Antibody Fv design against a mycobacterial universal stress protein

The binder covers one face of a helix and a neighboring strand on the target, a universal stress family protein from Mycobacterium. The helix is acidic toward its start and rich in alanine farther along.

Target sequence: MSVVVGYLAGRVGPSALQLAVRMARTLNTSLRVATIVPKPWLPGSLTQPDYEQWADELAADSAAEAQRYLRKVSDGVEVSYLHHEHRSVSGGLIEVVEEAHAEMLVLGSFPSGRRARVLIGSTADWLLHSSPVPVAISLASTTPTPAG

Starting Fv: VH: EVQLQESGPSLVKPSQTLSLTCSVTGDSVTRDDWSWIRKFPGNKLEYMGYITYSGGTTYHPSLKSRISITRDTSKNQYYLQLNSVTTEDTATYYCASGNLSVWGAGTTVTVSS VL: DIVLTQSPATLSVTPGDSVSLSCRASQSIDTRLHWYQQKSHESPRLLIKYSLLLESGIPSRFSGSGSGTDFTLSINSVETEDFGMYFCQQSQQTIYTFGGGTKLEIK

This is the structural model for those sequences.
């Protein structure tokens, strides 16, 4: 059993990782940091080796960034990093949750527009209705201060 | 599911040319890069080189004068040719995908008189 | 060429122990370091790519860390199927190189 958190460098803030670590610690289970990489829908100019390299580098960058944040706060929690290629973020996260037999899915949120409030995106809204496990959402400030 | 299988002789005499075939199933040889790797007695692995999806090749500098990697897109195969072999070329030879995520079963080649 | 030095050469453990295997690069390779397992009479199996990323189908007791020149493969609670050879490989250069391997064996 594990907690899964979706993470993508530059798109998801560190507060999602912090919440995920707390949930994994509370549930006495491991944490899986999953990056969902867009899967090409149609044949195009991007070849298989070029796509694979791009996907791996995006996932590697995301995992390295997540590890830098988690190194300071993940004591006593086993953390693994993975990526999954999928046409949709929500579909990819559900597949990861099912394969891992996860207990919980953790998401971050993005600030929306000019409002002070953070809005739940269509991906998070869809997951709240479709997830086979409890979903926790970290709401972050619109003015993040880098942790290190 | 991509699968790779090596085939070729298990015994080659010194100074001859070693020729191996890798048969690719589950994907087209034109859709990825493809590698040859060998493992010497004593568990040392050496990356020999690769052929790209477009047919370009790159080789290990120590082998450059005697190695050739080619492909036949109609048979969905790619090939290793190593000229002027010596007993030091005795190894298990593997074909693999370009990112080394999928490997063949390997074929052991002994170079002996 | 980038030289990868693995240590220890042999690691003897009892199932249930947790272990760490080291790979050191002769120059910085960022995170372009990959880990493979090879059991007797089998081909190598990719475990970890880009230092951290667990390959699909690999148990989560395997994990990786490190960047630059110092890299670690960790196995939490070794199982009997984990015994065998472990290799690191760099992809910073066009021609890849492998470490000399660590043999994980039963005590």
């Amino acid at each position: 059993m594990s907690v899964v958190v979706g993470y993508l460098a530059g798109r998801v803030g560190p507060s999602a990782l912090q919440l995920a670590v707390r949930m994994a610690r509370t549930l006495n289970t491991s944490l899986r940091v999953a990056t969902i990489v867009p899967k090409p829908w149609l044949p195009g100019s991007l070849t298989q080796p070029d796509y694979e390299q791009w996907a791996d580098e995006l996932a590697a960058d995301s995992a390295a960034e997540a590890q830098r944040y988690l190194r300071k706060v993940s004591d006593g929690v086993e953390v693994s990093y993975l990526h999954h290629e999928h046409r949709s973020v929500s579909g990819g996260l559900i597949e990861v949750v099912e394969e891992a037999h996860a207990e919980m899915l953790v998401l971050g949120s993005f600030p929306s527009g000019r409002r002070a409030r953070v809005l739940i995106g269509s991906t998070a809204d869809w997951l709240l209705h479709s997830s086979p496990v409890p979903v926790a959402i970290s709401l972050a400030s619109t003015t993040p201060t880098p942790a290190g | 599911e991509v699968q790779l299988q090596e085939s070729g002789p298990s015994l080659v005499k010194p100074s001859q040319t070693l020729s191996l075939t890798c048969s690719v199933t589950g994907d087209s040889v034109t859709r990825d890069d493809w590698s040859w790797i060998r493992k010497f007695p004593g568990n040392k692995l050496e990356y020999m080189g690769y052929i790209t999806y477009s047919g370009g090749t790159t080789y290990h500098p120590s082998l450059k004068s005697r190695i050739s990697i080619t492909r036949d897109t109609s048979k969905n195969q790619y090939y290793l040719q190593l000229n002027s072999v010596t007993t030091e070329d005795t190894a298990t030879y593997y074909c693999a995908s370009g990112n080394l995520s999928v490997w063949g079963a390997g074929t052991t080649v002994t170079v002996s008189s | 060429d980038i030289v990868l030095t693995q240590s220890p050469a042999t690691l003897s453990v009892t199932p249930g122990d947790s272990v760490s295997l080291s790979c050191r690069a002769s120059q910085s390779i960022d995170t372009r370091l990959h880990w493979y397992q090879q059991k007797s009479h089998e081909s190598p199996r990719l475990l970890i790519k880009y230092s951290l990323l667990l390959e699909s189908g690999i148990p989560s007791r395997f994990s990786g860390s490190g960047s630059g020149t110092d890299f670690t493969l960790s196995i939490n609670s070794v199982e009997t199927e984990d015994f065998g050879m472990y290799f690191c490989q760099q992809s910073q250069q066009t021609i890849y190189t492998f470490g000399g391997g660590t043999k994980l064996e039963i005590k």

HC and LC are the binder's heavy and light chains, each numbered sequentially rather than by an antibody scheme. All structures are computed, and each mutation's effect is inferred from how a prediction rates the interface, not from measurement. Each candidate is made from, and compared with, the best design so far, called the template.

The first candidate combines HC N99->S and LC L53->I. N99 grazes target E52, while L53, in CDR-L2, lies against target A59, A60, Y81 and L82. The pair ranks far lower, with no reliable pose. Isoleucine's branch near the backbone may fit poorly between helix and strand, though the HC mutation could also be responsible.

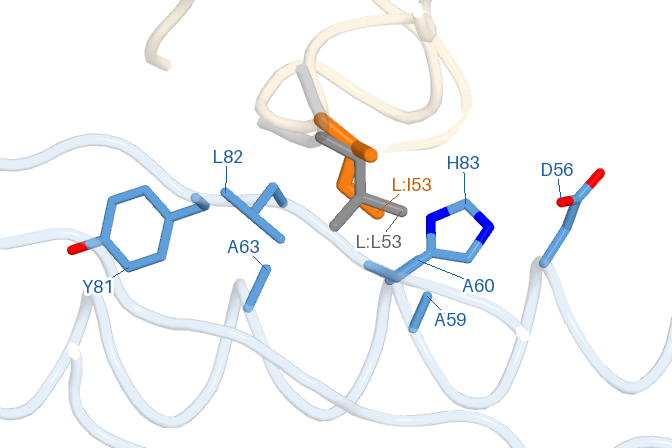
LC L53->I near target A59, A60, Y81 and L82, with the old side chain gray, the new one orange and target residues blue. Each close-up shows one of several predicted models, with close polar atoms joined by dashes; the description keeps to bonds found in a majority of the models.

Next come HC R31->K, HC D32->Q and LC L52->Y. R31 brushes target Q48 and P49, D32 sits near the like-charged target E52, and L52 contacts target A63, A64, Q67 and Y81. This candidate underperforms badly in silico and cannot be placed confidently. One possibility is that tyrosine is too bulky against the helix.

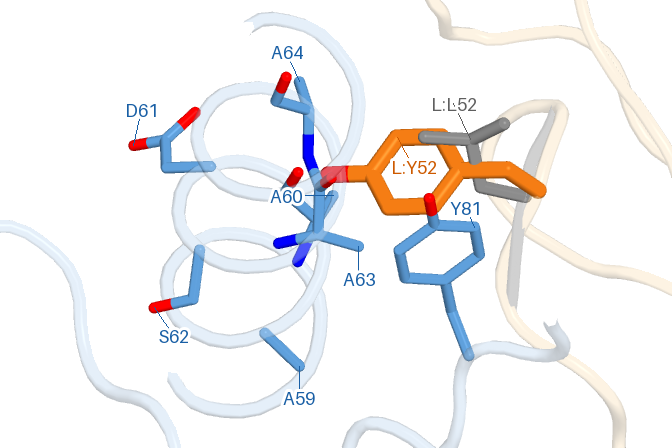
LC L52->Y, overlaid on the template's pose, near target A63, A64 and Y81.

LC R32->K alone changes a CDR-L1 arginine that just reaches target E57. It ranks higher and becomes the template. The lysine keeps the positive charge but has no lasting target contact, so the contacts do not explain the gain.

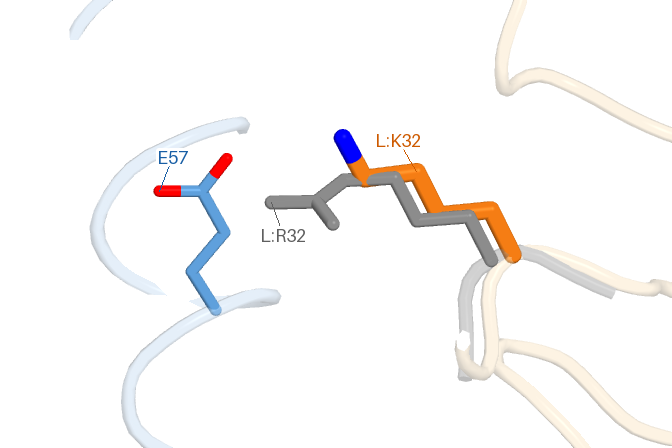
LC R32->K beside target E57.

HC D32->N is tried with HC T58->E and LC T31->L. D32 lies near target E52, and neither threonine has a steady contact. The candidate is superior by the score, and all three mutations carry forward. N32 lightly touches target P49 and E52, L31 packs on target A60, and E58 stays clear. LC Y50 picks up target E57 as LC L52 loses target Q67. Relieved charge repulsion and added nonpolar contact are both plausible causes.

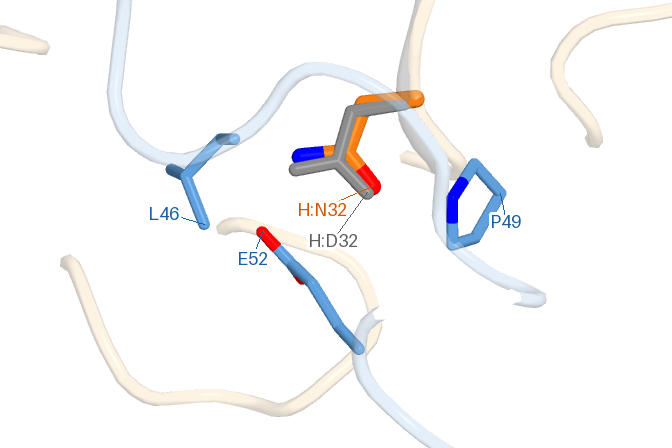
HC D32->N with target L46, P49 and E52.

LC Y50->H and LC L54->F both alter CDR-L2. Y50 rests on target D56, E57 and A60, and L54 forms a backbone-to-backbone hydrogen bond with target Y81. The result is far inferior by the score, with no dependable pose. A smaller ring may cover the helix less well, but phenylalanine may contribute too.

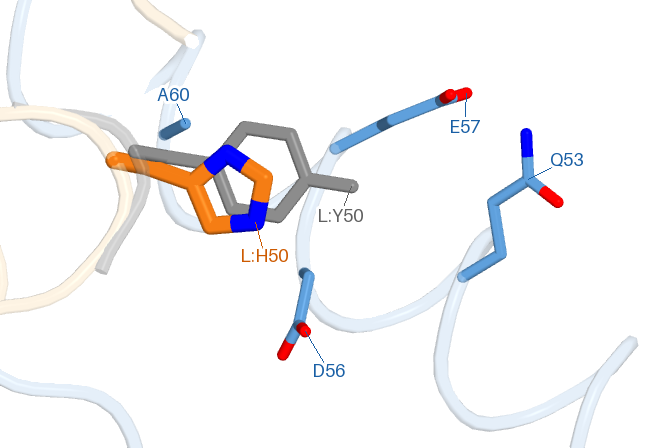
LC Y50->H facing target Q53, D56, E57 and A60.

Another candidate pairs HC N32->Y with the reversions HC E58->T and LC L31->T. N32 skims target P49 and E52, E58 has no stable contact, and L31 sits on target A60. It ranks lower. Y32 packs on target Q48 and E52, but T31 leaves A60, and T58 stays clear. LC L52 regains target Q67 while LC Y50 loses target E57. The result fits a useful role for L31 without isolating it.

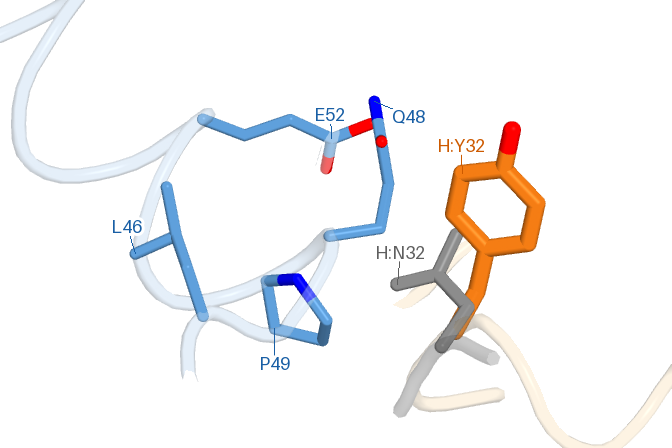
HC N32->Y with target L46, Q48, P49 and E52.

HC D33->S and LC L52->V shorten residues that contact target P49 and target A63 and A64, respectively. The ranking is essentially unchanged, so the template stays. S33 only grazes P49, V52 keeps just A63, and LC L53 loses target Y81. New hydrogen bonds, from LC S60 to target E78 and from the LC G64 backbone to target Q67, may offset the thinner packing.

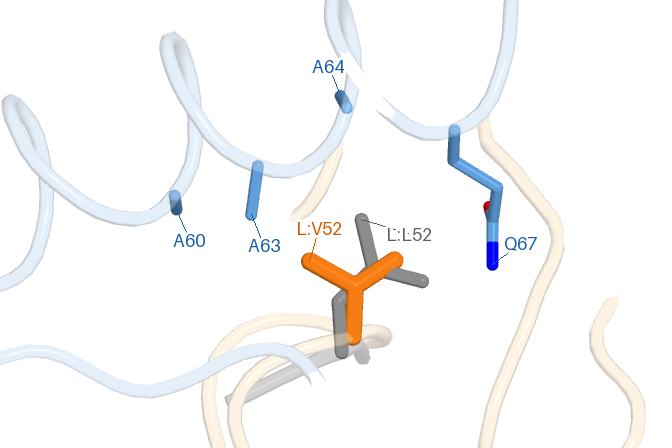
LC L52->V near target A60, A63, A64 and Q67.

HC D33->N, at a residue lying on target P49, comes with LC Q93->S, at one with no steady contact. This candidate outperforms the template in silico and replaces it. N33 still packs on P49, and S93 remains off the target. Removing a negative charge near an acidic surface while keeping the side chain's size may help, though the two mutations are not separated.

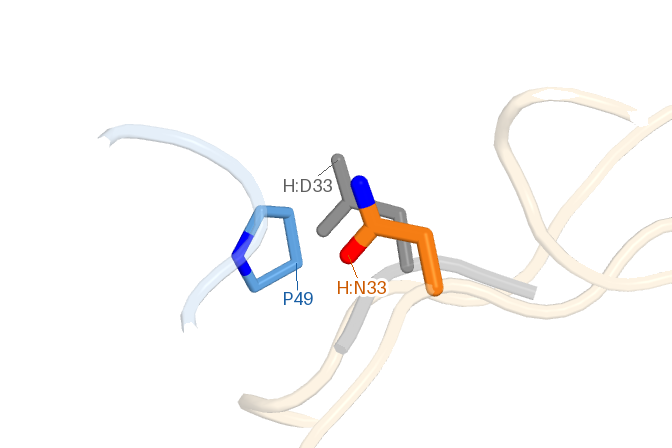
HC D33->N against target P49.

LC L31->M, L52->R and L54->M exchange three leucines. L31 now covers target A60 and A64, L52 covers target A63 and A64, and L54 makes the backbone bond to target Y81. The candidate ranks much lower, and its placement is uncertain. A long, charged arginine over nonpolar alanines is a likely suspect, although either methionine could matter.

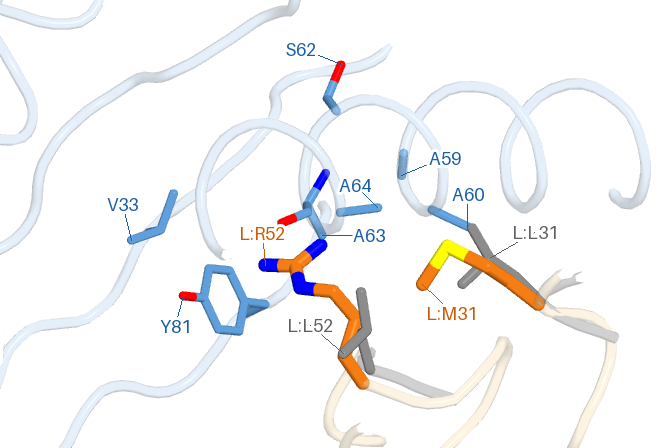
LC L52->R and L31->M, overlaid on the template's pose, near target A60, A63, A64 and Y81.

HC R31->S and LC D30->S replace an arginine that brushes target Q48 and P49 and an aspartate with no lasting contact. By the score the candidate is about level, and it is not kept. S31 makes the same light contacts and S30 stays clear, suggesting that both positions are peripheral.

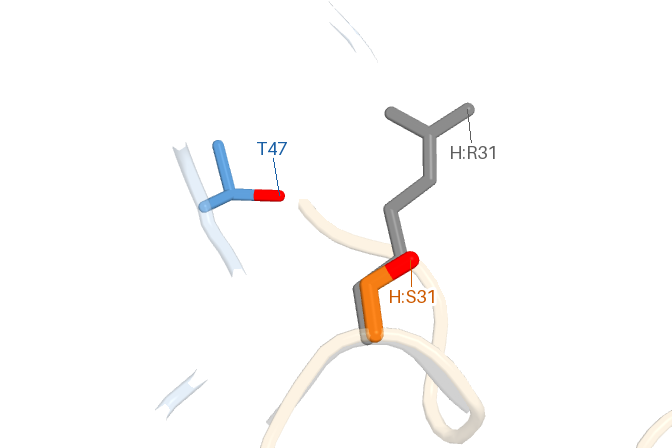
HC R31->S near target T47.

LC L52->I and LC L54->F change the leucine on target A63 and A64 and the one bonded to target Y81. Together they underperform in silico. Yet I52 adds target Q67 and Y81, and F54 keeps the backbone bond while packing on target S80. The contacts do not account for the drop, and a broader interface need not rank higher.

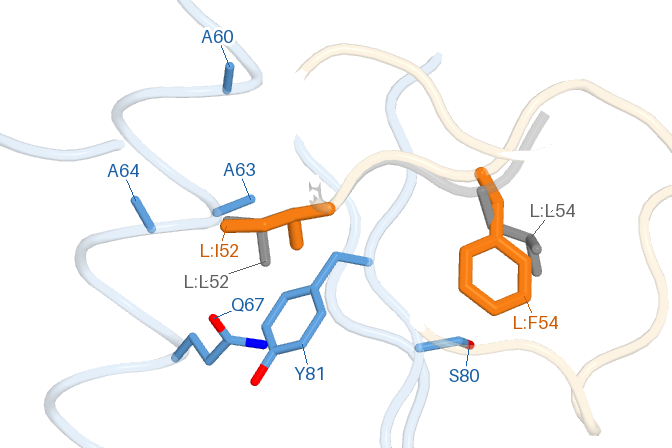
LC L52->I and L54->F with target A63, A64, Q67, S80 and Y81.

LC Y50->N alone replaces the ring that spans target D56, E57 and A60. This candidate is inferior by the score. Asparagine retains only A60, so the tyrosine probably matters for its broad coverage of the helix.

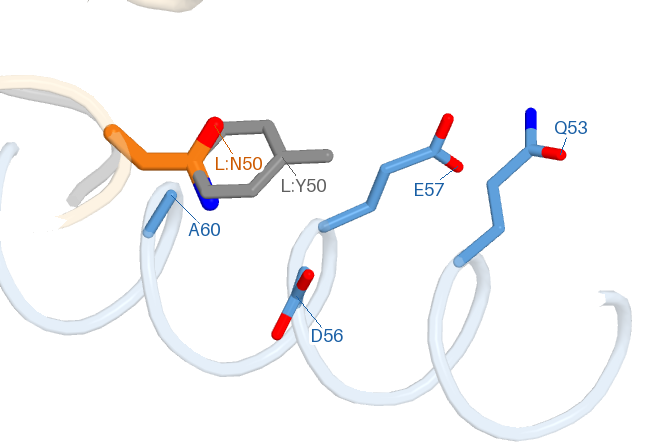
LC Y50->N facing target Q53, D56, E57 and A60.

HC R31->D, HC Y53->R and LC L31->F are tested together. R31 grazes target Q48 and P49, Y53 packs on that proline, and L31 lies on target A60 and A64. The ranking falls far lower. R53 hydrogen-bonds to target T47 and forms a salt bridge with target D50, D31 barely reaches P49, and F31 keeps only A64. HC N32 takes over from HC N33 on P49. The new polar contacts may not repay the lost packing and the added acid near an acidic surface.

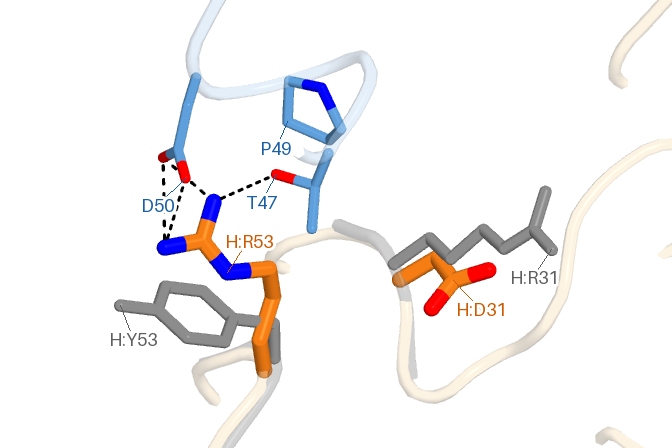
HC Y53->R and R31->D near target T47, P49 and D50, with the template laid onto the new pose.

HC R31->S is combined with HC T52->S and LC E55->Q. Only R31 touches the target, lightly, at Q48 and P49. The candidate performs about equally in silico, leaving the template in place. S31 keeps those slight contacts and the other two stay clear, which may explain the tie. A hydrogen bond appears between LC S56 and target E99, without evident benefit.

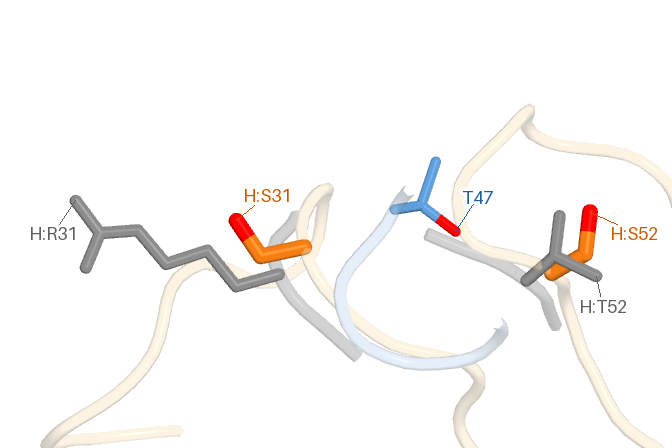
HC R31->S and T52->S near target T47.

LC Y50->K and LC L54->R put positive charges in place of the ring on target D56, E57 and A60 and the leucine bonded to target Y81. The candidate ranks far lower and yields no trustworthy pose. Lysine might seem suited to the acids, but it probably cannot replace the ring's packing, and R54 may be repelled by target R32.

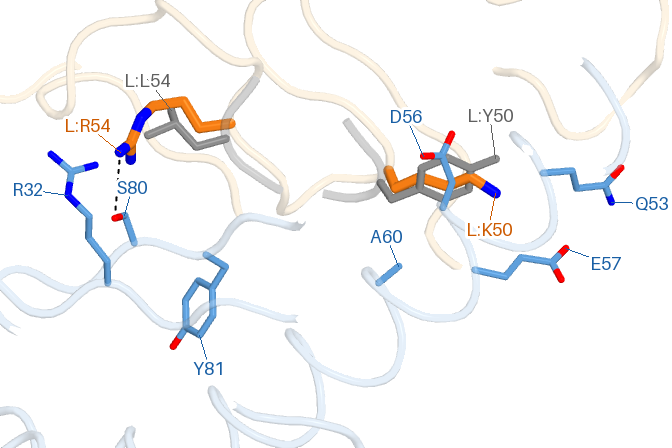
LC Y50->K and L54->R with target R32, D56, E57, A60, S80 and Y81.

The best design overall carries HC D32->N, D33->N and T58->E with LC T31->L, R32->K and Q93->S. It ranks far higher than the start, and its predicted interface is confident.

Final Fv: VH: EVQLQESGPSLVKPSQTLSLTCSVTGDSVTRNNWSWIRKFPGNKLEYMGYITYSGGTEYHPSLKSRISITRDTSKNQYYLQLNSVTTEDTATYYCASGNLSVWGAGTTVTVSS VL: DIVLTQSPATLSVTPGDSVSLSCRASQSIDLKLHWYQQKSHESPRLLIKYSLLLESGIPSRFSGSGSGTDFTLSINSVETEDFGMYFCQQSQSTIYTFGGGTKLEIK

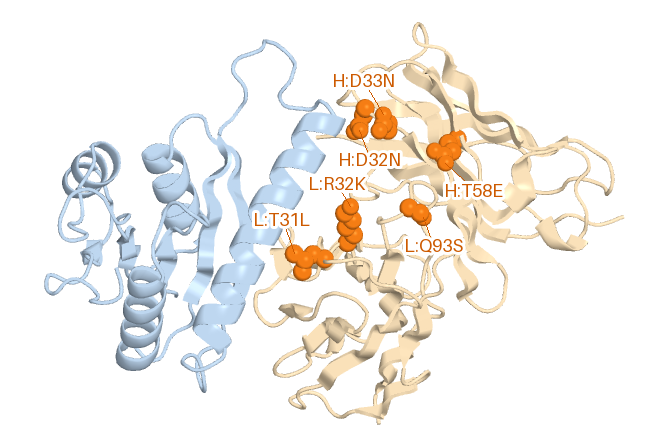
The final complex, with the target pale blue, the binder pale orange and side chains that differ from the start as orange spheres.

The predictions favor an interface centered on CDR-L2. LC Y50 supplies a broad aromatic ring over target D56, E57 and A60, beside a salt bridge from LC K49 to target D56. Medium-sized aliphatic side chains suit the alanine patch: leucines at LC 31 and 52 cover target A60, A63 and A64, while LC L53 spans helix and strand. LC L54 pairs its backbone with target Y81, and LC S60 and N76 hydrogen-bond to target E78. Near target P49, the favored design has tyrosine at HC 53 and neutral asparagines at HC 32 and 33, while HC 31 tolerates serine.

The predictions argue against shrinking LC Y50. More tentatively, since these mutations come in groups, they disfavor bulky or charged residues on the alanine patch, replacing LC L53 or L54, acids in CDR-H1, and trading ring packing for charge pairing.